# Reshaping a nanobody's interface with ribosomal protein L29

The surface covered by this nanobody was a largely helical stretch of 50S ribosomal protein L29 from Bacillaceae, where positively charged side chains lay among aromatic and aliphatic ones. All structures and binding effects described here were predicted by computer, and none was measured at the bench.

Target sequence: MKHNLSLMEQNTLSRLRREEQSLQLQLDSLGRRLHFLRRIKQTYSDRHTHDHYQKKMGDVLREMQHLHRKLMMNRSKQEAISGAEPVKEEA

Starting nanobody: QVQLQESGGGLVQPGGSLTLSCAASGYTGGIEEMGWFRQAPGKENEGVAAIDPGSGITTYADSVKGRFTISRDNAKDTVYLRMNSLKPEDTAIYYCASLVQLGNPFDFFDYWGQGTQVTVSS

Modelled complex:
């Protein structure tokens, strides 16, 4: 639970949460794309067709990896803000 | 809102031919891929043939190469599967499916028809 976040920290956290949700939706969408392409079971008889679909699936995988790294960084930033508040001690 | 409707299934003898049609409507985005899938009793759903409407590149499962042909009518948003030299192993429910890119470059949805039965039996 958050304690004593400044107004600036609260605004930043809200932005990060919206970005997290957007990244998750994009990952879900790319997952659907990848699943669809994989369900086409093919032995490619020519090099052009093979290269075409290898490129399509490879591009999707690379973008998913990129977004996943962004998602992990986003979550780390959120944790740093929400978990950083020290408990005040008596002198 | 995207609707896919298959037709052309039926009963045919081994060695016979059928042509399946898939009429599509309601697209609001770009079509990335269209294709045919099938489900035989006791088996997983498998891809049969697909076409990339932008490049025209087609792909086929090994089990149907040389016998099946996917094609697209550019004017009517209709995809066909011409099936020749049919075998009992081709018996399945055949589904038309479309992968659509909505709005932004990462927003994809797959849409599926209800399926049409193809039975190859003497």
């Amino acid at each position: 639970m958050k304690h004593n976040l400044s107004l600036m920290e609260q605004n930043t956290l809200s932005r990060l949460r919206r970005e997290e949700q957007s990244l998750q939706l994009q990952l879900d969408s790319l997952g659907r794309r990848l699943h669809f392409l994989r369900r086409i079971k093919q032995t490619y008889s020519d090099r052009h067709t093979h290269d075409h679909y290898q490129k399509k699936m490879g591009d999707v995988l690379r973008e998913m990896q990129h977004l996943h790294r962004k998602l992990m960084m986003n979550r780390s930033k959120q944790e740093a803000i929400s978990g950083a508040e020290p408990v005040k001690e008596e002198a | 809102q995207v609707q896919l409707q298959e037709s052309g299934g039926g009963l045919v003898q081994p060695g016979g031919s059928l042509t399946l049609s898939c009429a599509a409507s309601g697209y609001t985005g770009g079509i990335e891929e269209m294709g045919w899938f099938r489900q035989a009793p006791g088996k997983e759903n498998e891809g049969v043939a697909a076409i990339d409407p932008g490049s025209g590149i087609t792909t086929y499962a090994d089990s149907v190469k040389g016998r099946f042909t996917i094609s697209r009518d550019n004017a009517k948003d209709t995809v066909y599967l011409r099936m020749n030299s049919l075998k009992p192993e081709d018996t399945a429910i055949y589904y038309c499916a479309s992968l659509v890119q909505l709005g932004n470059p990462f927003d994809f949805f797959d849409y599926w028809g209800q399926g049409t039965q193809v039975t190859v039996s003497s």

Residues are numbered sequentially along each chain, without an antibody numbering scheme. At the outset, the binder's CDR3 loop lay along the target from Gln26 to Phe36, CDR1 paired acidic side chains with target Arg33 and Lys56, and CDR2 reached from target Ile40 to Lys56. Each variant was built on the best design so far, called the template, and compared with it.

## The CDR loops along the helices

The variant S98R+F106N+D107E+D110Q ranked worse than the starting template. Binder Phe106 had rested against target Gln26, Leu30 and Glu63, and Asp110 against target Phe36, while Ser98 and Asp107 had only grazed the surface. The variant could not be docked reliably, so its contacts offered no explanation.

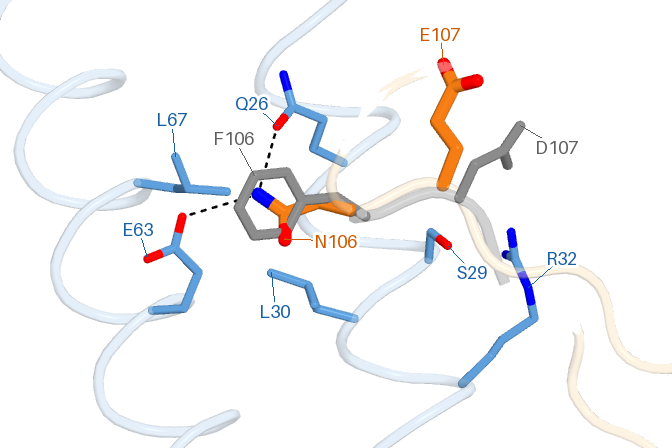
F106N and D107E are shown near target Gln26, Ser29, Leu30 and Glu63, with old side chains in gray, new ones in orange and target residues in blue. Only one of the repeated predictions is pictured each time, with dashes for its possible hydrogen bonds; the text follows the consensus of the predictions, so the two can differ.

E32Q+E33T+I57V+D107V was also expected to hurt binding, and its placement was likewise uncertain. In the template, binder Glu32 formed salt bridges with target Arg33 and Lys56, and Glu33 also paired with Lys56. Removing these negative charges together may have been costly beside a basic surface, though the effect could not be separated from the other substitutions.

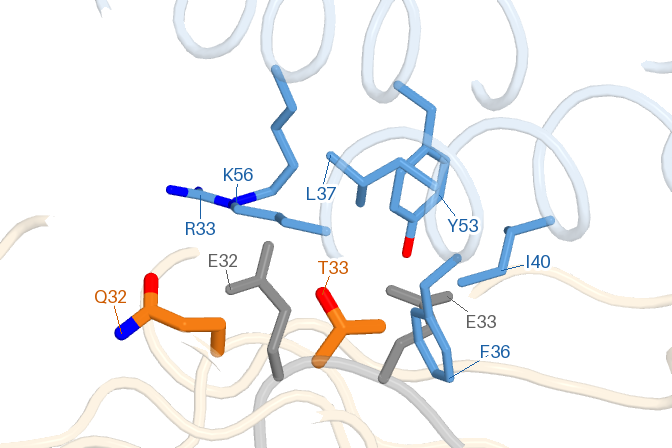
E32Q and E33T are shown with target Arg33, Phe36, Tyr53 and Lys56.

With E33V+I57V+D107L+F108Y, predicted binding was much stronger. Binder Val33 gave up glutamate's salt bridge to target Lys56 and hydrogen bond to Tyr53, but nestled against Phe36, Ile40 and Tyr53, a nonpolar patch suited to a small hydrocarbon side chain. Val57 kept contact with target His52 and lost His48. Leu107 lay against target Gln26 and Ser29, which aspartate had hardly used, and Tyr108 added a hydrogen bond to target Arg33. The gain belonged to the set as a whole, which became the template.

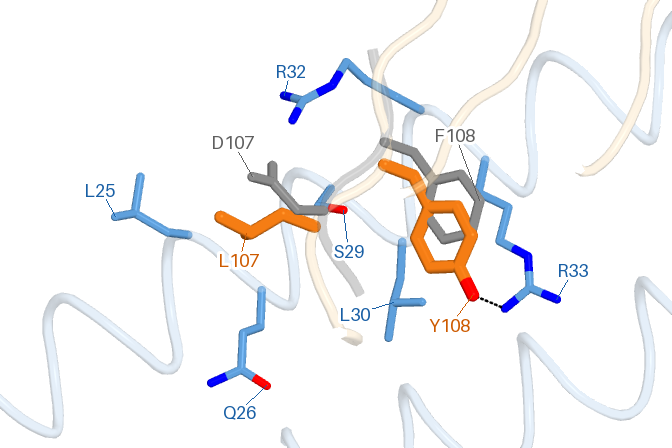
F108Y and D107L are shown along target Gln26, Ser29, Leu30, Arg32 and Arg33.

Reverting one of these with Y108F lowered predicted affinity. The binder's backbone still hydrogen-bonded to target Ser29 and Arg32, but the hydrogen bond to Arg33 and the contact with Leu30 disappeared. Tyrosine differs from phenylalanine only by a hydroxyl, so that group apparently helped seat the ring, and Tyr108 stayed.

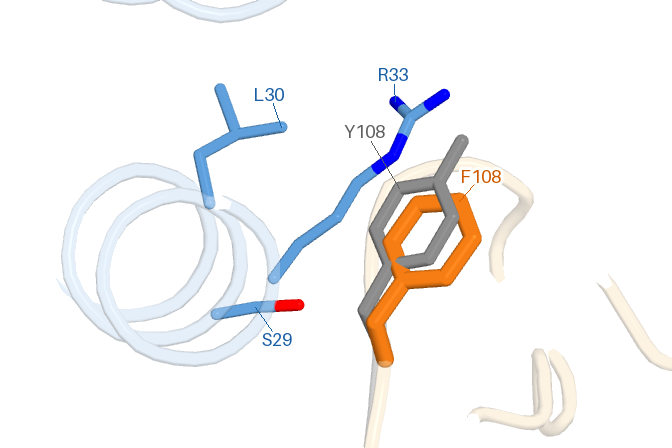
Y108F is shown beside target Ser29, Leu30 and Arg33.

V57H left predicted binding about the same. Histidine touched target Thr49 as well as His52, while binder Phe37 lost contact with target Ile40. The position seemed to tolerate a larger, more polar side chain without profiting from it, and valine was retained.

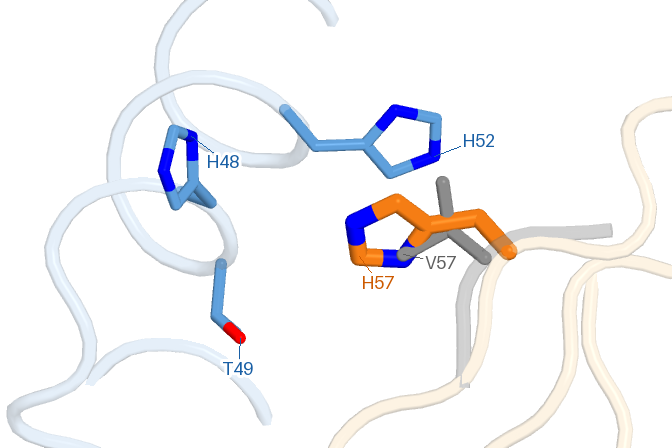
V57H is shown next to target His48, Thr49 and His52.

## The tip of CDR3 and the polar side of CDR2

L107V was computed to be unfavorable. Binder Leu107 had covered target Gln26 and Ser29, whereas valine only brushed Ser29. Since both are hydrophobic, leucine's advantage probably lay in its longer reach, and it remained in the template.

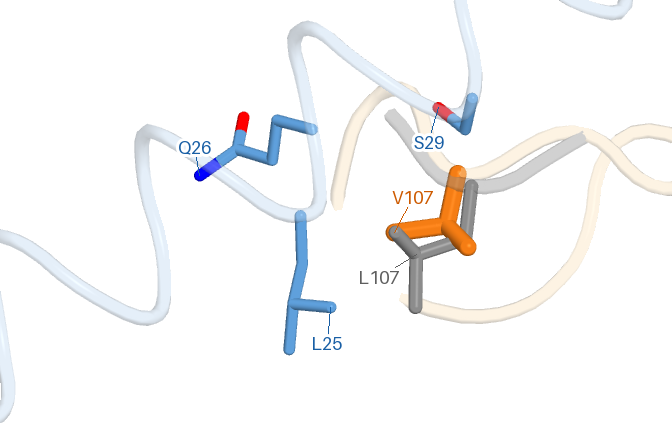
L107V is shown facing target Leu25, Gln26 and Ser29.

Next door, F106L raised predicted affinity and was carried forward. Binder Phe106 had already lost its early contacts with target Leu30 and Glu63, and leucine, like the ring it replaced, only skimmed Ser29. Neighboring Pro105, however, now met target Gln26. The smaller side chain may have let the loop settle, although the contacts explained little.

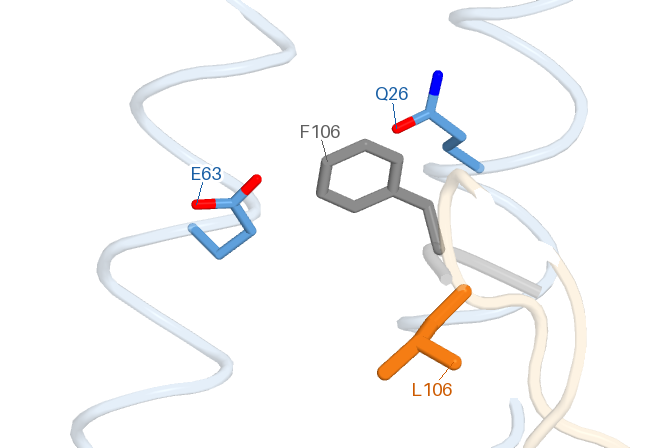
F106L is shown with target Gln26 and Glu63.

Predicted binding was far weaker for D52L+P105T, which was discarded. Binder Asp52 had made a hydrogen bond to target His52 and a salt bridge to Lys56. Leucine could make neither and simply leaned on His52 and Tyr53. Thr105 lost proline's contact with target Gln26, and Leu107 slipped off Ser29. Losing the charge pair was a plausible cause, but so was loosening a loop that proline had stiffened.

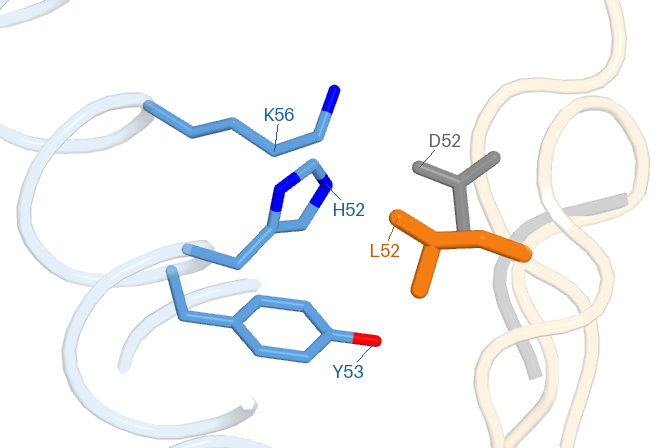
D52L is shown among target His52, Tyr53 and Lys56.

## Around the target's aromatic residues

T59S+S98G ranked better and became the template. Binder Thr59 had rested on target Thr49; serine kept that contact, added a hydrogen bond to it and also touched Tyr44. The backbone of binder Val48 gained a hydrogen bond to target Tyr44, suggesting that removing a methyl group allowed a closer approach. Gly98, like serine before it, scarcely touched target Phe36, so any contribution was probably through loop shape. Neither substitution was tested alone.

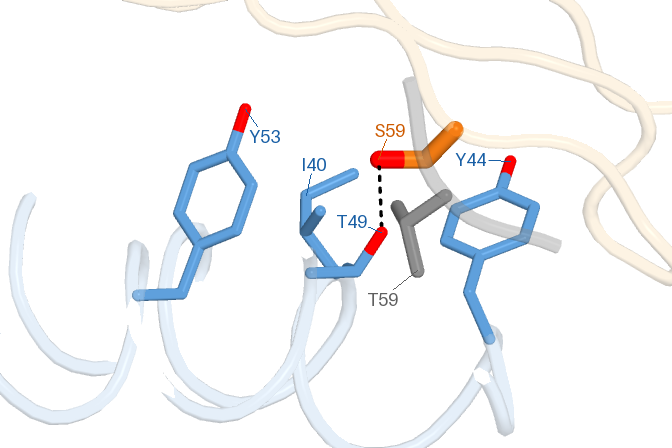
T59S is shown with target Ile40, Tyr44, Thr49 and Tyr53.

Predicted affinity fell with V33W, so valine stayed. Tryptophan touched the same target residues, Phe36, Ile40 and Tyr53. Elsewhere, the binder's framework lost hydrogen bonds from Asn45 to target Arg39 and from the Val48 and Ala49 backbone to target Tyr44. The bulky ring may have propped the two surfaces apart.

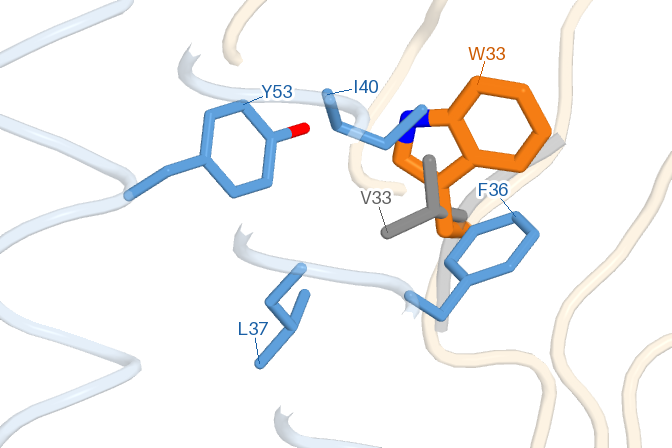
V33W is shown against target Phe36, Leu37, Ile40 and Tyr53.

E32D+I51T was expected to hurt and was not kept. Binder Asp32 preserved the salt bridges to target Arg33 and Lys56 but no longer lay against the lysine, while position 51 remained marginal to the interface. Binder Val33 lost target Ile40 and Tyr53, and Leu99 lost target Leu37. A shorter acid might have pulled CDR1 out of place, or a polar Thr51 might have disturbed the binder's own packing.

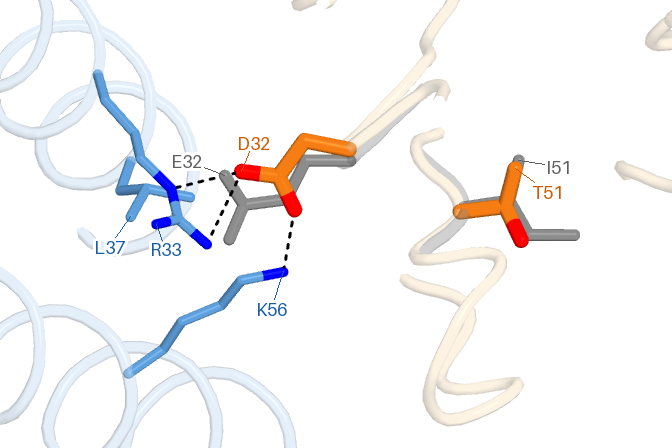
E32D and I51T are shown with target Arg33, Leu37 and Lys56.

For A50Y+G98A, predicted binding was weaker, and the template was unchanged. Binder Tyr50 met target Ile40 and Tyr44 just as alanine had, and Ala98 remained almost clear of target Phe36. The backbone hydrogen bonds from binder Val48 and Ala49 to target Tyr44 vanished. As with Trp33, added bulk seemed to cost contacts nearby, though this pair did not reveal which substitution was responsible.

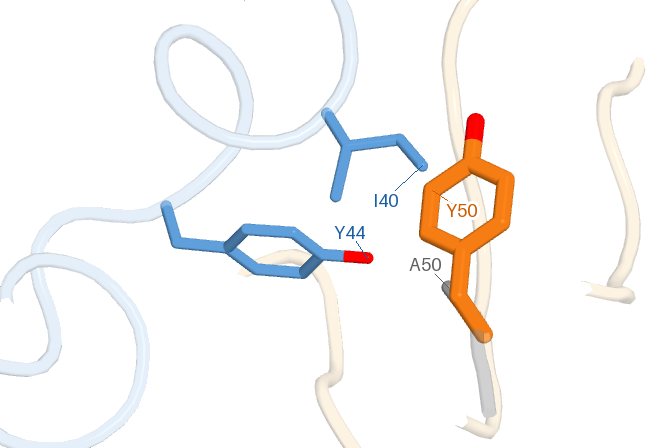
A50Y is shown beside target Ile40 and Tyr44.

S59P+A97I+L107S+F109L ranked far worse and was dropped. Binder Pro59, lacking a hydroxyl, lost the hydrogen bond to target Thr49. Ser107 gave up leucine's coverage of target Leu25, Gln26 and Ser29, and Leu109 barely reached target Arg32, where phenylalanine had rested. Ile97 touched target Phe36 as alanine had. Several of these losses could have added together.

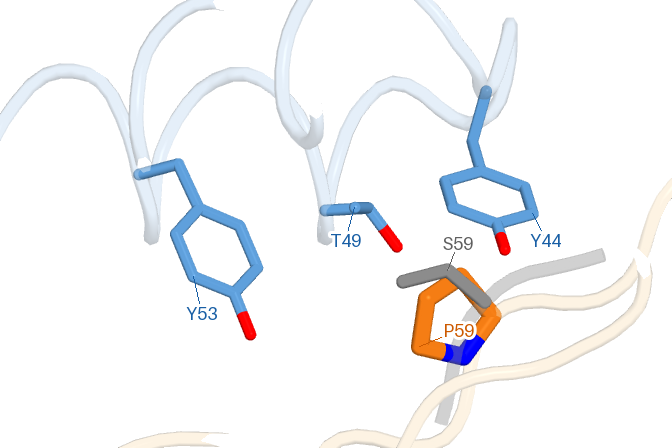
S59P is shown near target Tyr44, Thr49 and Tyr53.

Restoring several starting residues with S59T+G98S+L107D+Y108F was computed to be strongly unfavorable. Binder Thr59 lost the contact with target Tyr44 and the hydrogen bond to Thr49, while Ser98 and Phe108 kept their predecessors' contacts. Asp107 traded leucine's packing for a salt bridge to target Arg32. That charge pair did not rescue the variant, perhaps because water competes well for exposed charges, and the template stood.

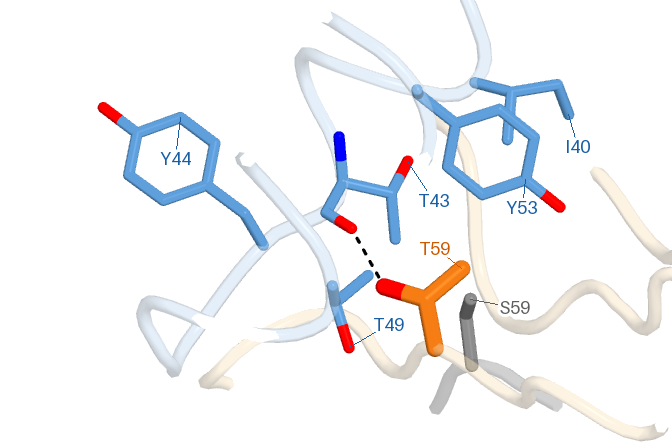
S59T is shown with target Ile40, Thr43, Tyr44, Thr49 and Tyr53.

## The base of CDR3

D110E made no appreciable difference to predicted affinity and was not adopted. The longer acid stayed on target Phe36 and reached Arg39 to form a salt bridge. Binder Phe37 and Asn45 lost their contacts with that arginine, so it seemed simply to have changed partners.

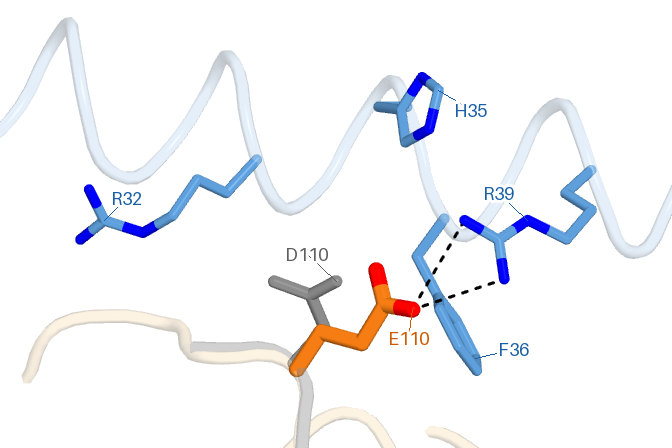
D110E is shown with target Arg32, His35, Phe36 and Arg39.

L99Y lowered predicted affinity sharply. Binder Leu99 had fitted among target Arg33, Phe36 and Leu37, whereas tyrosine touched only Phe36. Binder Ala50 also lost target Ile40, and backbone hydrogen bonds from Val48 to target Tyr44 and from Tyr108 to target Arg32 broke. A long, rigid ring probably could not fit the hollow that leucine had filled, and leucine was kept.

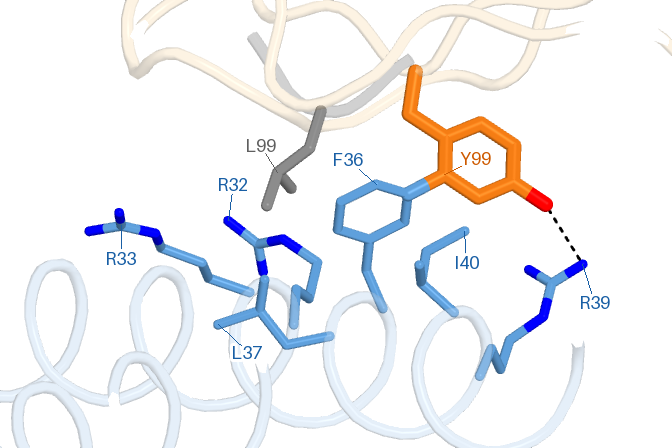
L99Y is shown among target Arg33, Phe36, Leu37 and Ile40.

## What this surface wants from a binder

The best design carried E33V+I57V+T59S+S98G+F106L+D107L+F108Y. Its predicted binding was much stronger than that of the starting nanobody, and its interface was modelled with confidence.

Best design: QVQLQESGGGLVQPGGSLTLSCAASGYTGGIEVMGWFRQAPGKENEGVAAIDPGSGVTSYADSVKGRFTISRDNAKDTVYLRMNSLKPEDTAIYYCAGLVQLGNPLLYFDYWGQGTQVTVSS

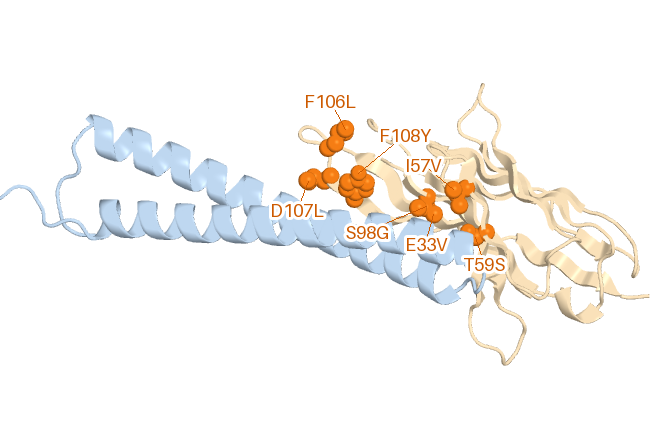
The whole complex is shown with the target in pale blue, the binder in pale orange and the side chains that differ from the start as orange spheres.

The predictions favored compact nonpolar side chains around target Phe36, Leu37 and Ile40, supplied by binder Val33, Ala50 and Leu99. Toward target Leu25, Gln26 and Ser29, they favored the reach of Leu107, with leucine preferred to phenylalanine at 106. Tyr108 lay on target Arg33 and held Ser29 and Arg32 through its backbone. It was preferred to phenylalanine, although its hydrogen bond to Arg33 came and went and was absent from the best design.

On the polar side, the favored design kept binder Glu32 and Asp52 opposite target Lys56, with Glu32 also engaging Arg33. It placed a small hydroxyl-bearing Ser59 beside target Tyr44 and Thr49, and glycine at 98, though the evidence for these four positions came from combined substitutions. Binder positions 57 and 110 tolerated the alternatives tried singly.

The predictions argued against large aromatic rings at binder positions 33 and 99, and possibly 50, against shortening Leu107, and tentatively against removing the acids that faced target Lys56 in the best design. An added salt bridge or a bigger side chain was no assurance of higher predicted affinity, especially when it came with the loss of contacts elsewhere.